An antibody Fv against RTX toxin-activating lysine-acyltransferase

A histidine in a loop of RTX toxin-activating lysine-acyltransferase lay where the VH and VL domains of an antibody met, touched by both. Just before it in the target ran a helix rich in arginine, so the site offered ring surfaces and positive charge side by side. All structures and outcomes here were computed rather than measured, with the effect of each replacement inferred from a predicted complex.

The target sequence: MQPNTVDAQALGLAMQLLFKTDRKRFSIAAAYVWLWPAIRLGQLVTIEDEDGVWTGYALWAYLTPETANHLVLQDPPFLPISDWNEGDQLWILDFVAIPGHHRRLARALRHRLRPHFKQAHRLVRDKTGAMLGTKTYTLRKDG

The starting design: VH: QVQLVQSGAEVKKPGASVKVSCKAFGYTYNNYIIHWVRQAPGQGLEWVGWILFVNGNTNYAQKFQGRVTMTRDTSISTAYMELSRLRSDDTAVYYCARDLISPLKYIIWGQGTMVTVSS VL: DIQMTQSPSSVSASVGDRVTIACRASESVDDFLNWYQQRPGKAPQLLIYAADELGSGVPSRFSGSGSGTDFTLTINSLQPEDFATYYCQQLYKAPRTFGGGTKLEIK

The predicted pose of the binder on its target:
């Protein structure tokens, strides 16, 4: 499957955002491993300023329990693109915003996911990237 | 640009089943949700259910539970809605609609499929 | 099921007018509310999502407000293309019920 110009532009906008955040210290390879599959699959939500420049993004995958367990146990974590869509569990893989924009991104993500999913999971890491655990969010209680 | 093209009009008798298709063009992969909405002649919109295209998970309105089945074929980018044990009050235009993964700024609708149920 | 009640059921207005359409939910839907425009013989099109965010390509004369149970769609300075039927829809829980519609007619 060949990338198109829109996907390449999205990657560029994401890299501009990463420069403005704690993610600026990530290797190009690490950024690519998470960003490119999400962009290619369209499994992201963004918030933008009035000029269309990204001020935040969040990424997710649909994982099997087996894949999620492997992801939790790996250091550094790795998720091949073939594994992004094989299961029913919604996993938030990244959540990045410039200062002051985290609430707006959370609202956008909530509106994208809650209508379709009851729960979301994410990895919890310290500032060095070391695994601290997982967190499960209830998006919808009554249905 | 993404386009949803639905199968043609159907005329059915009460008790029969109908299967409406919704094929996506101009997008390369399986990262969307297909909603099915119907509209009886001269009436408002009624939500039938949705299917998550990536894994086939579904959610149906209770009034259709047991009569509706939503499926998809990822190899041809096509979603299906099958409604069984048809009655005259199932006569409606059936729409598929897709929301994009980016903020819910974009919803793309198919052209609609008229299903007529008459004795 | 969450009942969505729109008012008025129809409204007559002139080009240039300001129109407000109301939508009330039978229980809180937070801000999980969309507005759609449907022209005769056409599929619906998204106008507003998340109660107050404009859909892509939607003119700024459209705006939405509200949360919880009471929502409004406002159209400032009506244009000829705005004469259509408008629907609200809650996305808070299944079934994702629509309001009964408001037909906006030319006076």

Numbering is sequential along each chain. Binder residues are marked VH or VL, and unmarked residues belong to the target.

The first round tried VL Y92R, replacing a tyrosine that lay against R114 and shared a backbone hydrogen bond with it. When this entered the starting design, predicted binding declined sharply. No reliable pose emerged, plausibly because a positive charge had been placed beside an arginine.

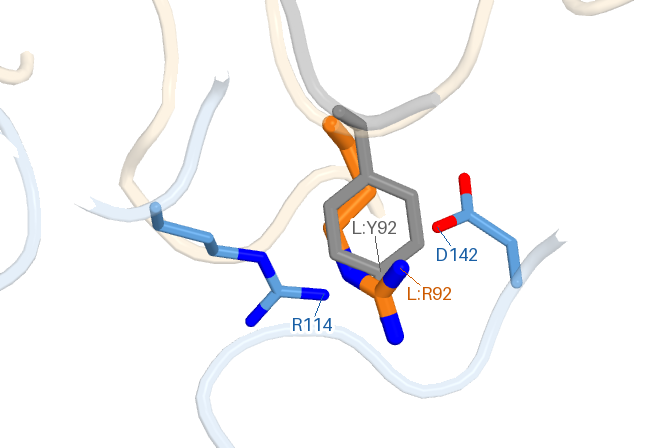
VL Y92R near R114 and D142, with the old side chain gray, the new one orange and target residues blue. Throughout, dashed lines are the polar contacts of just the one model drawn; a bond that most other predictions lack is treated as absent in the text.

VH P103V replaced a proline that grazed T46. The variant's modelled grip was about as tight as before, and it was not kept. The valine only brushed R112, suggesting a marginal position.

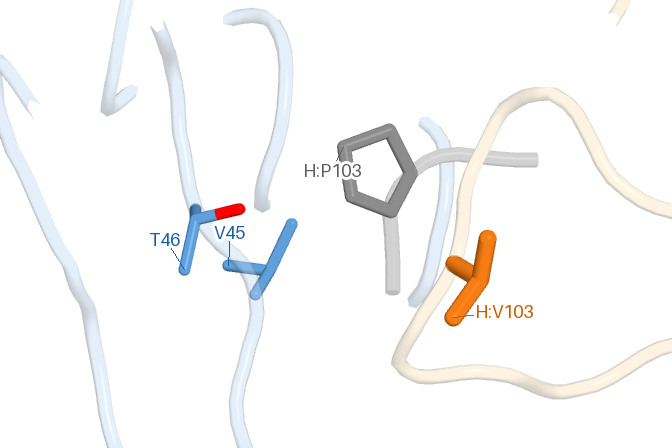
VH P103V beside V45 and T46.

Round three combined VH V54I/I101L with VL D31R/Y92F. VH V54 had rested on Y62 and N85, and VH I101 on G42, L44, W60 and R112. VL D31 had engaged R107, R110 and H111, and VL Y92 had met R114. Modelled with the target, the variant seemed a far weaker binder and could not be placed with confidence. Charge reversal beside the basic helix was a likely cause, though not an isolated one.

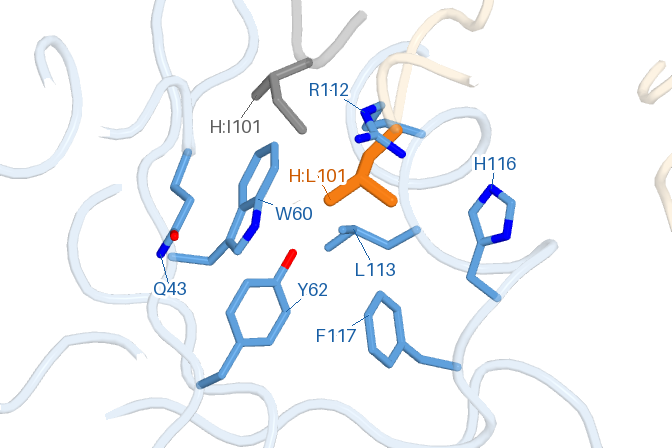
VH I101L near W60, R112 and H116, laid onto the earlier design's pose.

VL L91I altered a leucine at the fringe of R114 and P115. It produced essentially unaltered predicted binding and was set aside. Isoleucine only skimmed P115, so moving the side chain's branch apparently added little.

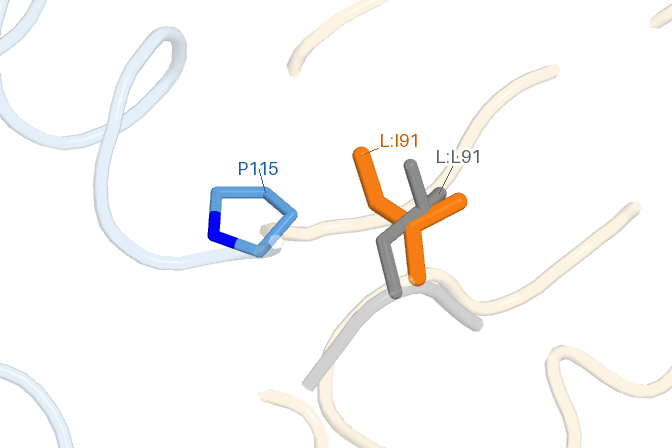
VL L91I beside P115.

Next came VH N55S with VL D30E/D31L/R96L. VH N55 had grazed G87 and D88, the VL aspartates had formed salt bridges to the helix, and VL R96 had hydrogen-bonded to H116 and the P115 backbone. The set seemed to diminish predicted affinity greatly. No dependable pose remained, perhaps because leucine side chains can supply neither charge nor hydrogen bonds.

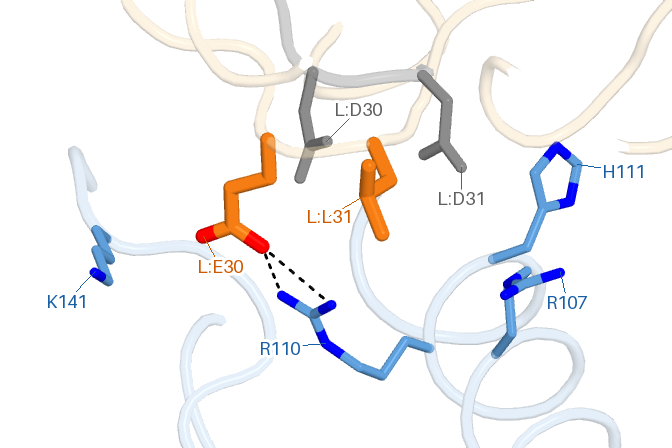
VL D30E/D31L near R107, R110 and H111.

Round six tried VH N31D, at an asparagine resting on Q43. With this replacement, predicted binding improved greatly, and the variant became the working design. The aspartate stayed against Q43, hydrogen-bonded to W60 and Y62, and reached R112 through a salt bridge and a backbone hydrogen bond. Elsewhere, VH L104 settled against V45, A108 and H111, while VH I101 left G42, L44 and W60. A carboxylate, similar in size to the amide, probably suited this cluster of hydrogen-bond donors better.

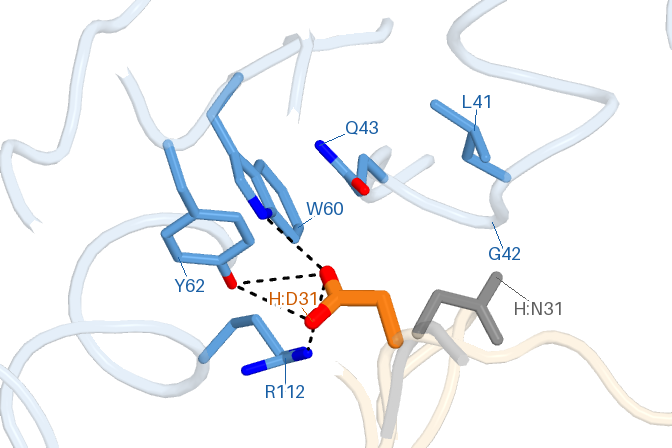
VH N31D among Q43, W60, Y62 and R112.

VH Y29K/L100P/P103S was then joined with VL L91Y. VH Y29 had hydrogen-bonded to D7 and covered R40 through G42, and VH P103 by now lay on E48. The leucines made only glancing contacts. The modelled grip was tighter, and the whole set was carried forward. VH K29 formed a salt bridge with D7 and bonded to the I39 backbone, VH P100 made a backbone hydrogen bond with R112, and VL Y91 bonded to H111 while leaning on P115. VH S103 scarcely met the target, and VH D31 lost its salt bridge. The new polar contacts may explain the gain, but no single replacement could be credited.

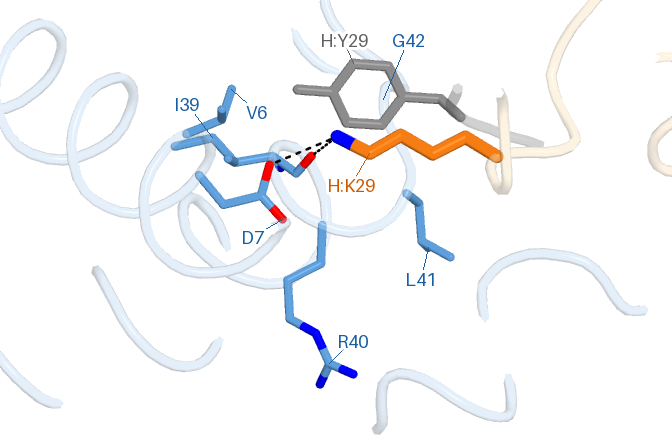
VH Y29K near D7, I39, R40 and L41.

VH I101M changed a residue that now touched W60 and H116 and had a backbone hydrogen bond with R112. In the modelled complex the variant appeared a stronger binder, and it became the working design. Methionine kept that bond and the H116 contact while trading W60 for packing against R112. Its flexible, unbranched chain may have fitted better along the arginine.

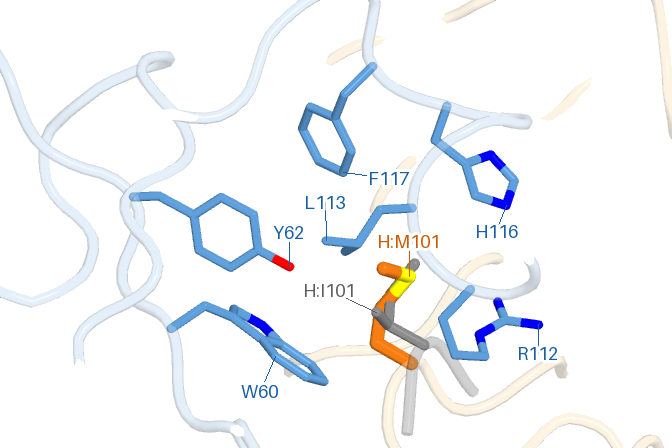
VH I101M among W60, R112 and H116.

VH P100W replaced a proline that by then only brushed R112. The result was weaker predicted binding, and the proline stayed. Tryptophan found no lasting contact, and VH M101 shifted from H116 to W60, suggesting that the proline had helped shape the loop.

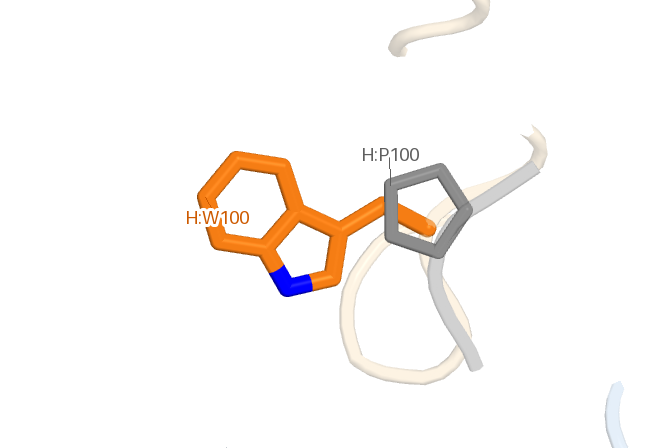
VH P100W, with no target residue close enough to be drawn.

Round ten paired VH K29Y/M101I with VL Y92F/R96Y, at positions whose partners included D7, R112, R114 and H116, respectively. The combination appeared to lower computed affinity and was dropped. The D7 salt bridge gave way to a hydrogen bond, and VH I101 lay on W60 instead of H116. VL F92 preserved the tyrosine's contacts, and VL Y96 engaged P115 and H116. The return to isoleucine probably contributed, given round eight.

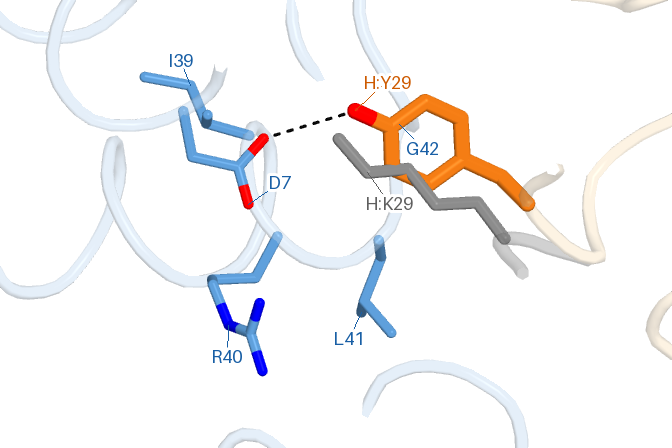
VH K29Y near D7, R40, L41 and G42.

VH I33V/N57D/S102R came with VL R96D. VH I33 and VL R96 had contacted H116, while VH N57 had skirted D88 and VH S102 the strand around L44. With these introduced, predicted binding held steady, and the working design was retained. VH R102 paired backbone to backbone with L44 and T46 and formed a salt bridge with E48. VH V33 still touched H116, but neither aspartate found a steady partner, and some packing elsewhere disappeared. Gains and losses may have cancelled.

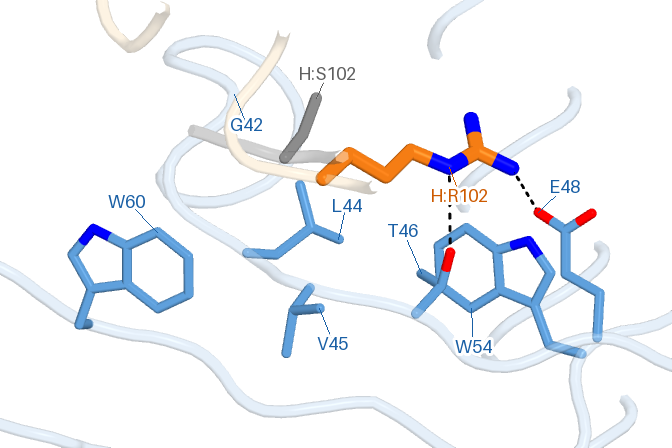
VH S102R near L44, T46, E48 and W54.

Round twelve tried VH W50N/N57Y/L104H with VL D31K. The old VH residues had lain on H116, near D88, and against H111 and R112, respectively, while VL D31 had held R107 and H111. The predicted grip was far looser. The Fv adopted a different pose, with VH Y57 on N85, VH H104 bonded to D88, and VH N50 and VL K31 disengaged. Losing the indole and reversing the charge could each have unsettled it.

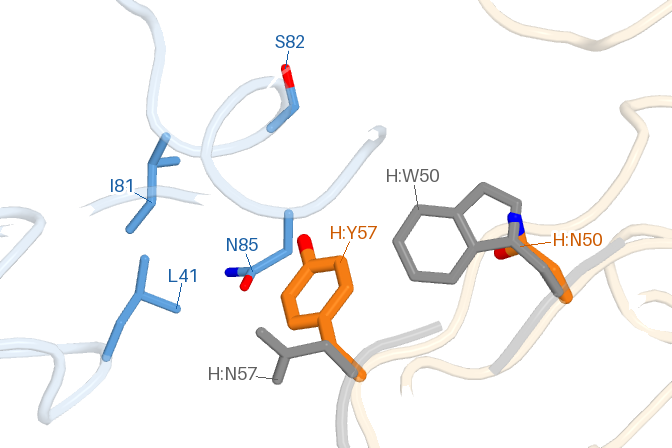
VH W50N/N57Y near I81, S82 and N85, with the old binder laid onto the variant's pose.

VH V54T/D99N was combined with VL D31P/Y91N. VH V54 had touched Y62 and N85, VH D99 and VL D31 had paired with R112 and R107, and VL Y91 had met H111 and P115. These replacements seemed to reduce expected affinity severely, leaving no trustworthy pose. The removal of acids facing the helix offered one plausible explanation.

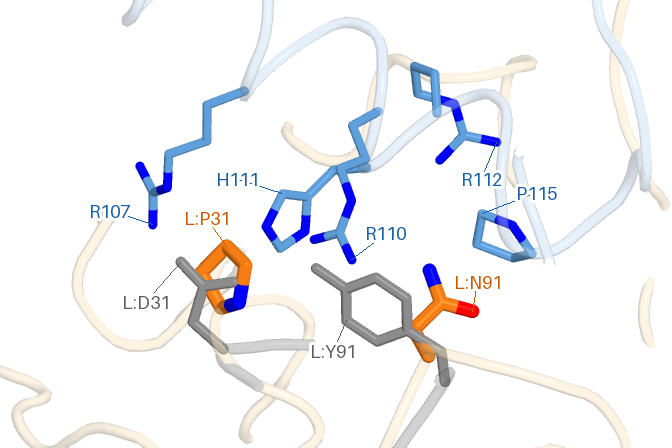
VL D31P/Y91N near R107, H111 and P115, laid onto the earlier design's pose.

VH D31N/I33M/S102K/L104I changed, in order, the aspartate bonded to W60 and Y62, the isoleucine on H116, the serine near L44, and the leucine on H111 and R112. It produced weaker computed binding and was not kept. VH N31 retained the bond to Y62 but lost W60, VH M33 stayed on H116, and VH I104 largely withdrew. VH K102 reached L44, T46 and E48, apparently without compensating. Round six suggested that losing the aspartate mattered.

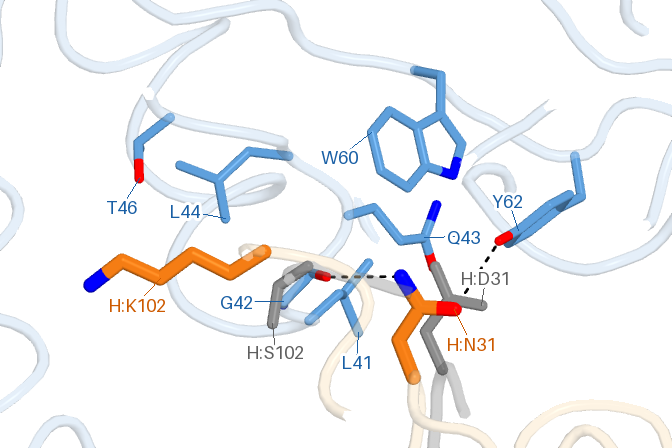
VH D31N/S102K near Q43, L44, T46, W60 and Y62.

The best design overall was the one from round eight, carrying VH Y29K/N31D/L100P/I101M/P103S and VL L91Y. Its interface was confidently modelled, and its predicted binding was far better than that of the start.

Its sequence: VH: QVQLVQSGAEVKKPGASVKVSCKAFGYTKNDYIIHWVRQAPGQGLEWVGWILFVNGNTNYAQKFQGRVTMTRDTSISTAYMELSRLRSDDTAVYYCARDPMSSLKYIIWGQGTMVTVSS VL: DIQMTQSPSSVSASVGDRVTIACRASESVDDFLNWYQQRPGKAPQLLIYAADELGSGVPSRFSGSGSGTDFTLTINSLQPEDFATYYCQQYYKAPRTFGGGTKLEIK

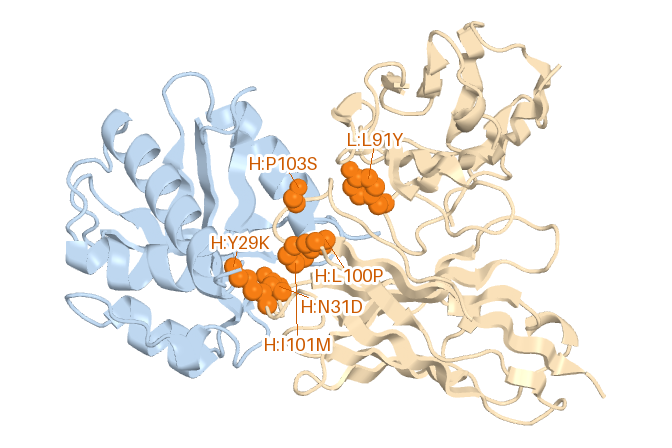
The whole final complex, with the target pale blue, the binder pale orange and side chains that differ from the start as orange spheres.

The predictions favored acids facing the basic helix, with VL D31, VL D52 and VL E53 at R107, VL D30 at R110, and VH D99 at R112. The clearest individual preferences were aspartate at VH 31, accepting hydrogen bonds from W60 and Y62, and methionine at VH 101, against R112 and H116. Aromatic rings at VL 32, VL 91, VL 92 and VH 50 covered the end of the helix and the histidine loop, although VL Y91, like VH K29 beside D7, was supported only as part of a group. The predictions disfavored arginine at VL 92, tryptophan in place of VH P100, and every combination that removed the acid at VL 31. Variants that added salt bridges to E48 while giving up other contacts brought no predicted gain.